# A helical minibinder for a PadR family regulator

The site on this PadR family transcriptional regulator, from a Bryobacterales bacterium, posed a mixed chemical problem. A binder had to cover leucine, proline and aromatic side chains while also accommodating nearby glutamines, a serine and an arginine, which are costly to bury without polar partners.

Target sequence: MMKRRPLLEYALLGLLAQQPMTGYGLRRIFASTPMGVFSDSPGSIYPALARLERDGLIRATGQPGARAGSRLLAPARPGLAALRRWLGAEITRDDIVRRMGELLLRFAFMDQHLDAASVDRFLGQLAEAASAYVNELRAYVRSAAGPPSSTGRLALEHGIAAYQATAQWARRTRAVWRKSHALDIP

Starting binder, 64 residues: MDWIFLGMFALTLVVIRFRKKNDGSPDAKKMEAENAQAWKDYKDGKITSEEAFKRYMKIFEKYI

All complexes described here were computer models, and every binding outcome was predicted from them rather than measured. A script chose the mutations, and each mutant was made from and compared with the parent, the best design up to that point.

## 1. L6->M and E32->K

With L6->M and E32->K, the complex was predicted to be far less stable than the parent's. Binder L6, on helix 1, had rested against target L104, F107, A108 and W169, while E32, on helix 2, formed a salt bridge with target R28. The mutant could not be placed reliably. Methionine is more flexible than leucine, and lysine would put a positive charge beside the arginine, so either could have contributed. The starting design remained the parent.

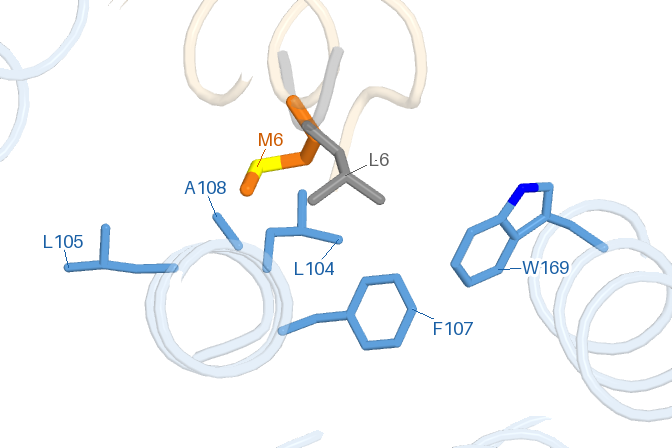
L6->M overlaid on the parent's pose, with the old side chain gray, the new one orange and target L104, F107, A108 and W169 blue. Here and below, any dashes link polar atoms that lie close in one sampled model; the text goes by what most predictions agree on, which may be fewer bonds.

## 2. L6->F and R17->L

The predicted interface for L6->F with R17->L was far worse than the parent's, and both were dropped. No dependable binding mode emerged. Phenylalanine kept binder position 6 nonpolar, but its ring may have fitted the leucine's space poorly. Binder R17 had touched target Q18 and hydrogen-bonded to Q112, a bond leucine's side chain cannot make.

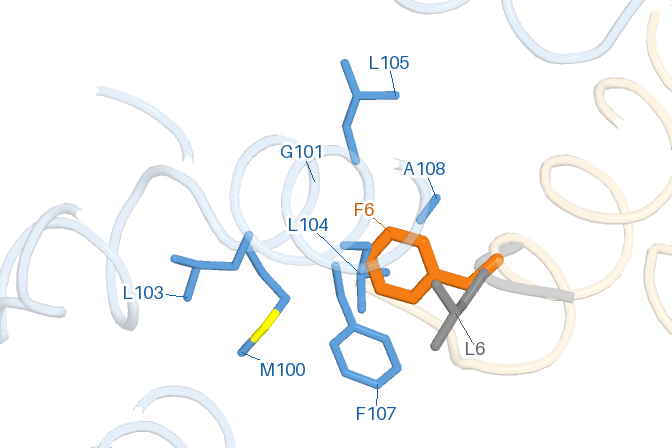
L6->F overlaid on the parent's pose, near target L104, L105, F107 and A108.

## 3. L13->T, R17->Y and Y56->L

In the L13->T, R17->Y, Y56->L mutant, predicted recognition of the target was poorer, so the parent stayed. Binder L13 had lain against target Q18, A108 and F109, with a backbone hydrogen bond to Q18, and Y56 on helix 3 had covered target P34. The new placement was uncertain. A smaller, polar residue at 13, the loss of R17's charged group and the missing ring at 56 were all plausible costs.

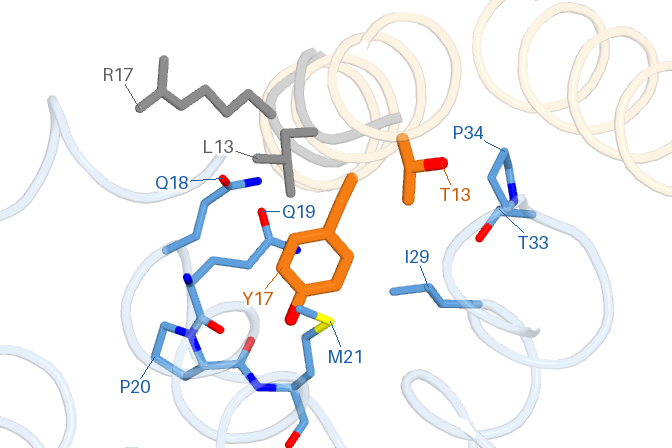
L13->T and R17->Y overlaid on the parent's pose, near target Q18, Q19, M21 and I29.

## 4. T12->S, A36->K and Y56->F

Once the binder acquired T12->S, A36->K and Y56->F, the complex was expected to be more stable, and this mutant became the parent. Binder S12 only grazed target T33, P34 and M35, whereas threonine had sat against T33. The longer K36 made firmer contact with target S32 than alanine had, and F56 covered both T33 and P34.

Elsewhere, binder F9 reached target L105, N35 met S32, and R19 gained a hydrogen bond to S32 while losing its close approach to the like-charged R28. Binder L6 and L13 lost packing against target A108 and Q18, respectively. Better coverage around target S32 may have outweighed these losses, though no one mutation could be credited.

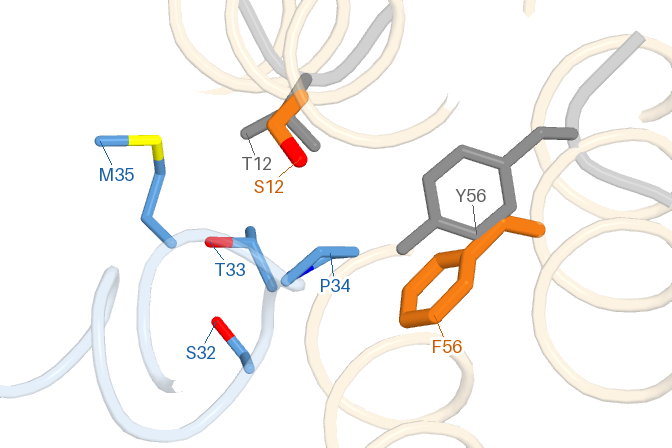
Y56->F and T12->S beside target S32, T33, P34 and M35.

## 5. M1->N and F5->V

The modelled interface for M1->N with F5->V came out far worse, and neither was kept. The binder's N-terminal M1 had lain across target V37, G101 and L104, and F5 also touched V37. The mutant had no well-defined position. Polar asparagine and short valine probably left this nonpolar patch poorly covered.

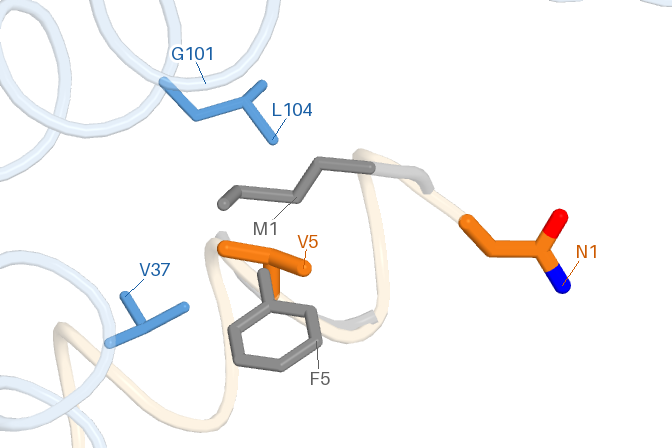
M1->N and F5->V overlaid on the parent's pose, near target V37, G101 and L104.

## 6. R17->L and W39->K

With R17->L and W39->K, predicted recognition was far poorer, leaving the parent unchanged. In this parent, binder R17 hydrogen-bonded to target Q18, and W39 on helix 2 spread over target S32, T33, P34, G36 and V37. The mutant's placement was unreliable. A thin, charged lysine would be a poor substitute for that broad ring, and leucine again removed a polar group at 17.

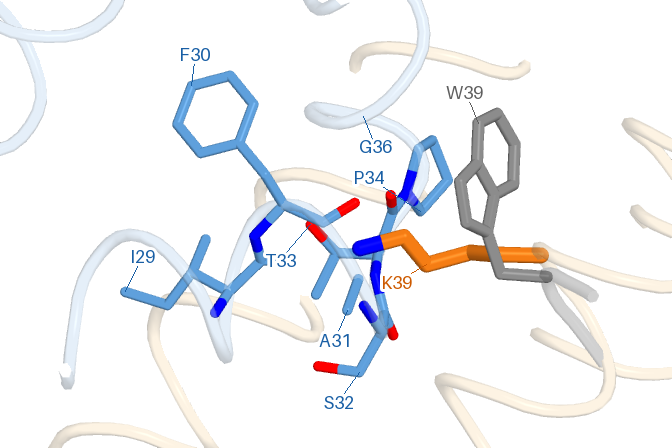
W39->K overlaid on the parent's pose, near target A31, S32, T33, P34 and G36.

## 7. F5->V, R19->M and K20->E

Given F5->V, R19->M and K20->E, the complex was predicted to be far less stable, and the set was discarded. No trustworthy arrangement was found. The mutations removed the binder's ring against target V37, took away its R19 hydrogen bond to target S32 and reversed its charge beside target Q19. F5->V had now appeared in two losing mutants, though never alone.

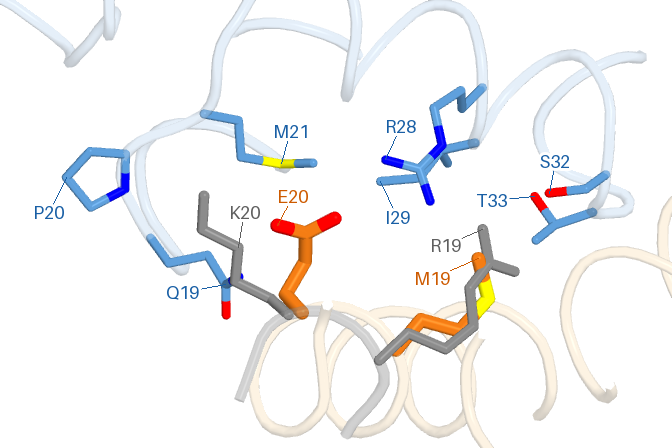
K20->E and R19->M with target Q19, M21, R28 and S32.

## 8. R17->K and K20->E

The predicted interface for R17->K with K20->E was better than the parent's, and both were carried forward. Binder K17 still leaned on target Q18 but lacked arginine's hydrogen bond, so that bond appeared dispensable. E20 kept the contact with target Q19 and added M21, and binder E32 now also packed against target R28. Less positive charge near that arginine may have helped. K20->E was evidently tolerable here, shifting suspicion in mutant 7 toward the other two mutations.

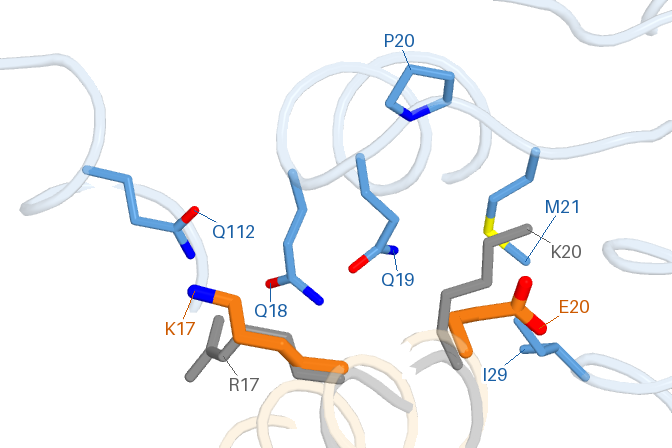
R17->K and K20->E beside target Q18, Q19, M21 and Q112.

## 9. R19->M, K36->A and W39->L

In the R19->M, K36->A, W39->L mutant, computed recognition was far poorer, and the parent was retained. Binder M19 touched target R28 and T33 in place of the hydrogen bond to S32, and A36 only brushed target A31 and S32. L39 reached just A31 and G36, a fraction of the tryptophan's footprint.

The whole binder shifted. Its D2, F5 and M8 found new contacts, but L6 left target F107 and W169, and F9 left P34. A looser hold around target S32 and P34 may thus have unsettled helix 1 as well.

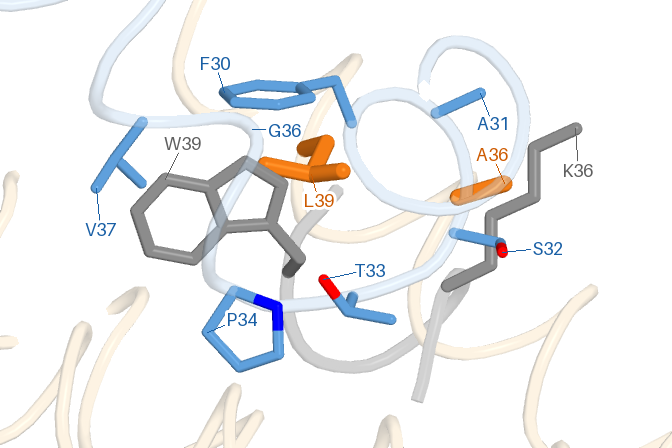
W39->L and K36->A beside target A31, S32, P34, G36 and V37.

## 10. L13->A and I16->L

With L13->A and I16->L in the binder, the modelled complex was far less stable, so neither was adopted. Binder L13 had packed against target A108 and F109, and I16 against I29. The mutant could not be positioned with confidence. Alanine probably left a gap, since it can make backbone hydrogen bonds but cannot supply leucine's bulk. The subtler change of branching at 16 could not be judged separately.

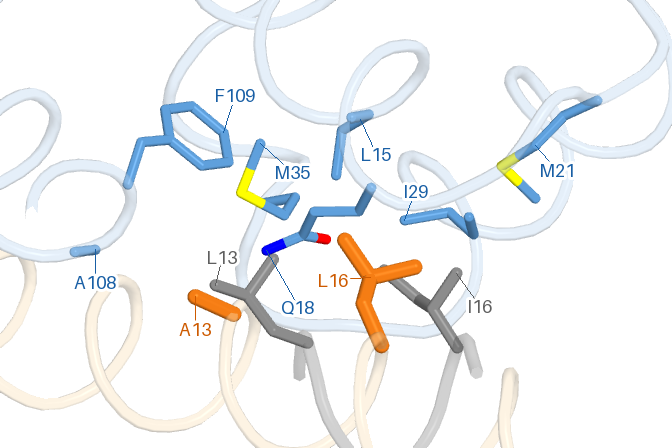
I16->L and L13->A with target Q18, I29, A108 and F109.

## 11. L6->S, F9->M and K36->L

The interface for L6->S, F9->M and K36->L was predicted to be far worse, and the parent stood. Binder S6 hardly reached target L104 and no longer met F107 or W169. F9 had bridged target P34, V37, F38, L104 and L105, whereas M9 touched only M35 and F38. L36 kept target S32 and added A31.

Further away, binder L13 and K17 lost their interactions with target Q18, and binder W39 gained a hydrogen bond to the backbone of target T33. Thinner nonpolar packing at 6 and 9 seemed the likeliest cause of the decline.

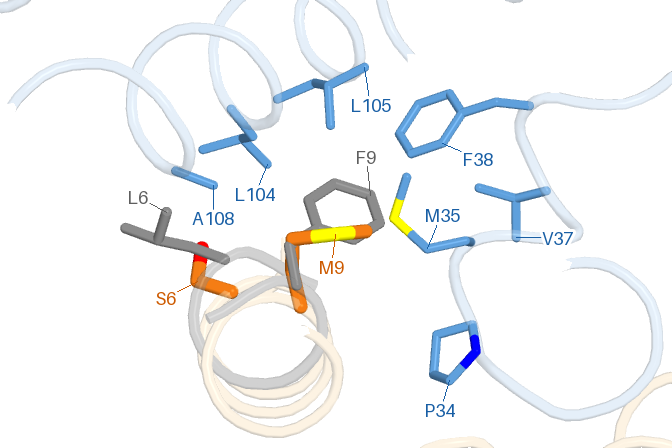
F9->M and L6->S beside target P34, M35, F38, L104 and L105.

## 12. F9->L and S12->W

Predicted recognition in the F9->L, S12->W mutant was far poorer, and it was set aside. No convincing binding mode was obtained. Leucine probably could not span the target surface that binder F9 had bridged, while tryptophan may have crowded target T33, P34 and M35, which the small S12 had only skimmed.

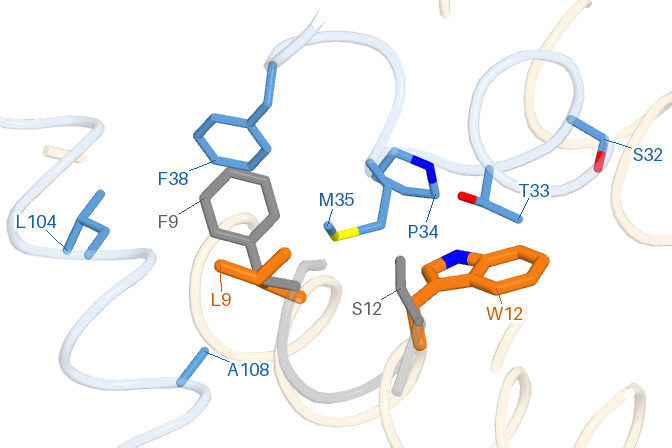
F9->L and S12->W with target T33, P34, M35, F38 and L104.

## 13. V15->I and F56->Y

After V15->I and F56->Y, the complex was expected to be more stable, making this mutant the parent. Binder position 15 had no consistent target contact with either residue. The restored Y56 kept the ring against target T33 and P34 and added a hydrogen bond to the backbone of S32, while binder S12 settled against target M35.

The hydroxyl offered the most direct explanation, although an indirect effect of I15 was not excluded. The starting design's tyrosine had lacked this bond, suggesting that it depended on the surrounding changes.

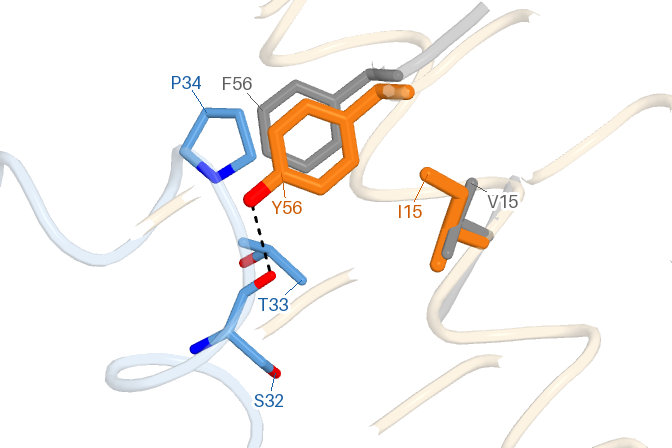
F56->Y and V15->I, shown with target S32, T33 and P34.

## 14. L6->G, L13->H and Y56->F

The computed interface for L6->G, L13->H and Y56->F was far worse, and none was kept. The binder's placement became uncertain. Glycine removed the side chain facing target L104, F107 and W169 and tends to weaken helices, while histidine brought a polar ring toward target A108 and F109. Phenylalanine gave up the bond to target S32, but had served in earlier parents, making the other two likelier causes.

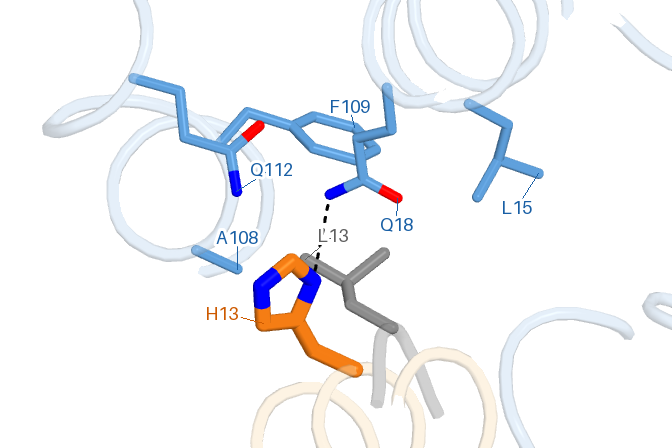
L13->H with target L15, Q18, A108, F109 and Q112.

## 15. L13->V and W39->F

In the L13->V, W39->F mutant, recognition was predicted to be far poorer, so the parent remained. Neither mutation added polarity, yet no reliable complex emerged. Valine is shorter than binder L13 and less suited to a helix, and phenylalanine is smaller than W39, which had stretched from target A31 to V37. Size and shape probably mattered at one or both positions.

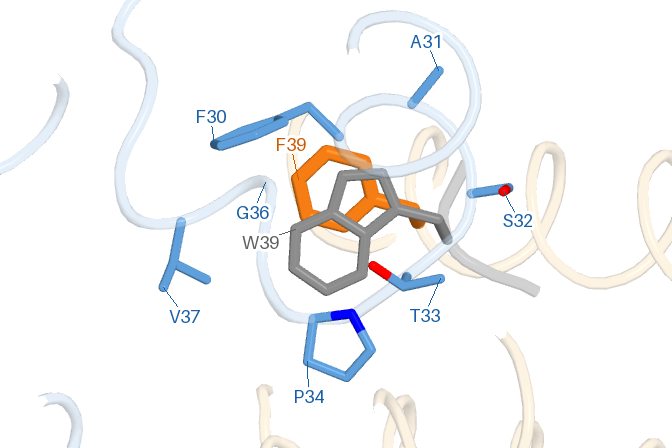
W39->F beside target A31, S32, T33, P34, G36 and V37.

## 16. E32->Q and Y56->L

With E32->Q and Y56->L, the predicted complex was far less stable, and both were rejected. The mutant's position could not be established. Glutamine kept the size of binder E32 but lacked the charge for its salt bridge to target R28. Leucine removed both the ring over target T33 and P34 and the hydrogen bond to S32. Either loss could have mattered.

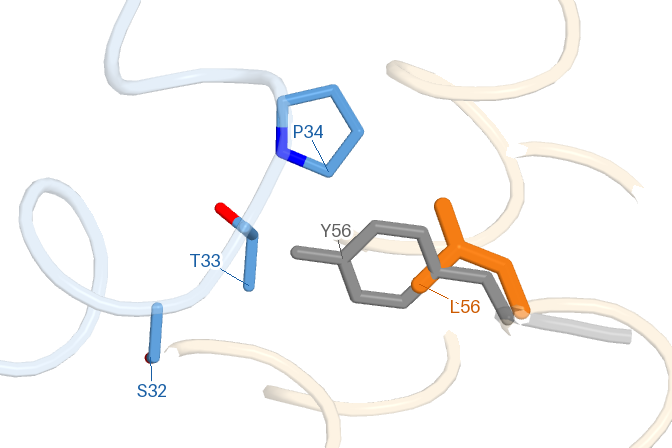
Y56->L overlaid on the parent's pose, near target S32, T33 and P34.

## What the predictions favored

Mutant 13 was the best design overall, with a confidently modelled interface and predicted binding far better than the start's. It carried T12->S, V15->I, R17->K, K20->E and A36->K, with tyrosine back at 56.

Final binder: MDWIFLGMFALSLVIIKFREKNDGSPDAKKMEAENKQAWKDYKDGKITSEEAFKRYMKIFEKYI

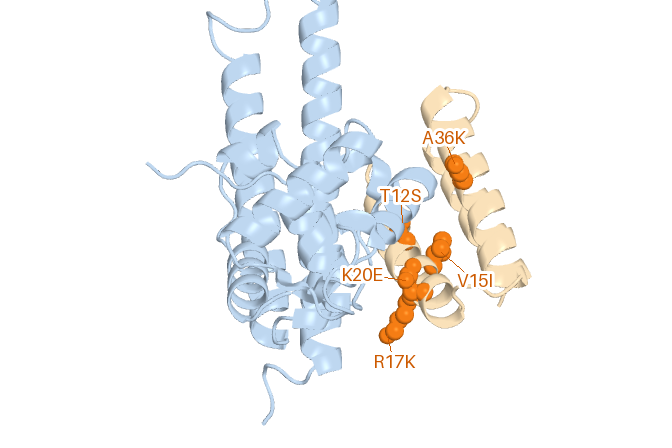
The final complex, with the target pale blue, the binder pale orange and side chains that differ from the start as orange spheres.

Because mutations always came in groups, the preferences at individual positions were inferences. The predictions favored a continuous nonpolar face on binder helix 1: L6 against target L104, F107 and W169, F9 between F38 and L105, and L13 against A108 and F109. Binder M1, W3, F5 and I16 extended that face. The target stretch around P34 suited broad aromatic rings, tryptophan at binder 39 and tyrosine at 56, with a small residue at 12.

At the polar edge, the best model placed binder R19 and Y56 in hydrogen bonds to target S32, with K36 alongside. Binder D23 and E32 formed salt bridges with target R28, while K17 and E20 lay against target Q18 and Q19.

The changes to avoid were those seen only in mutants predicted to bind worse: replacing binder L6, F9, L13 or W39, even conservatively, removing the ring at 5 or 56, putting a bulky residue at 12, and giving up the charge at 17, 19 or 32.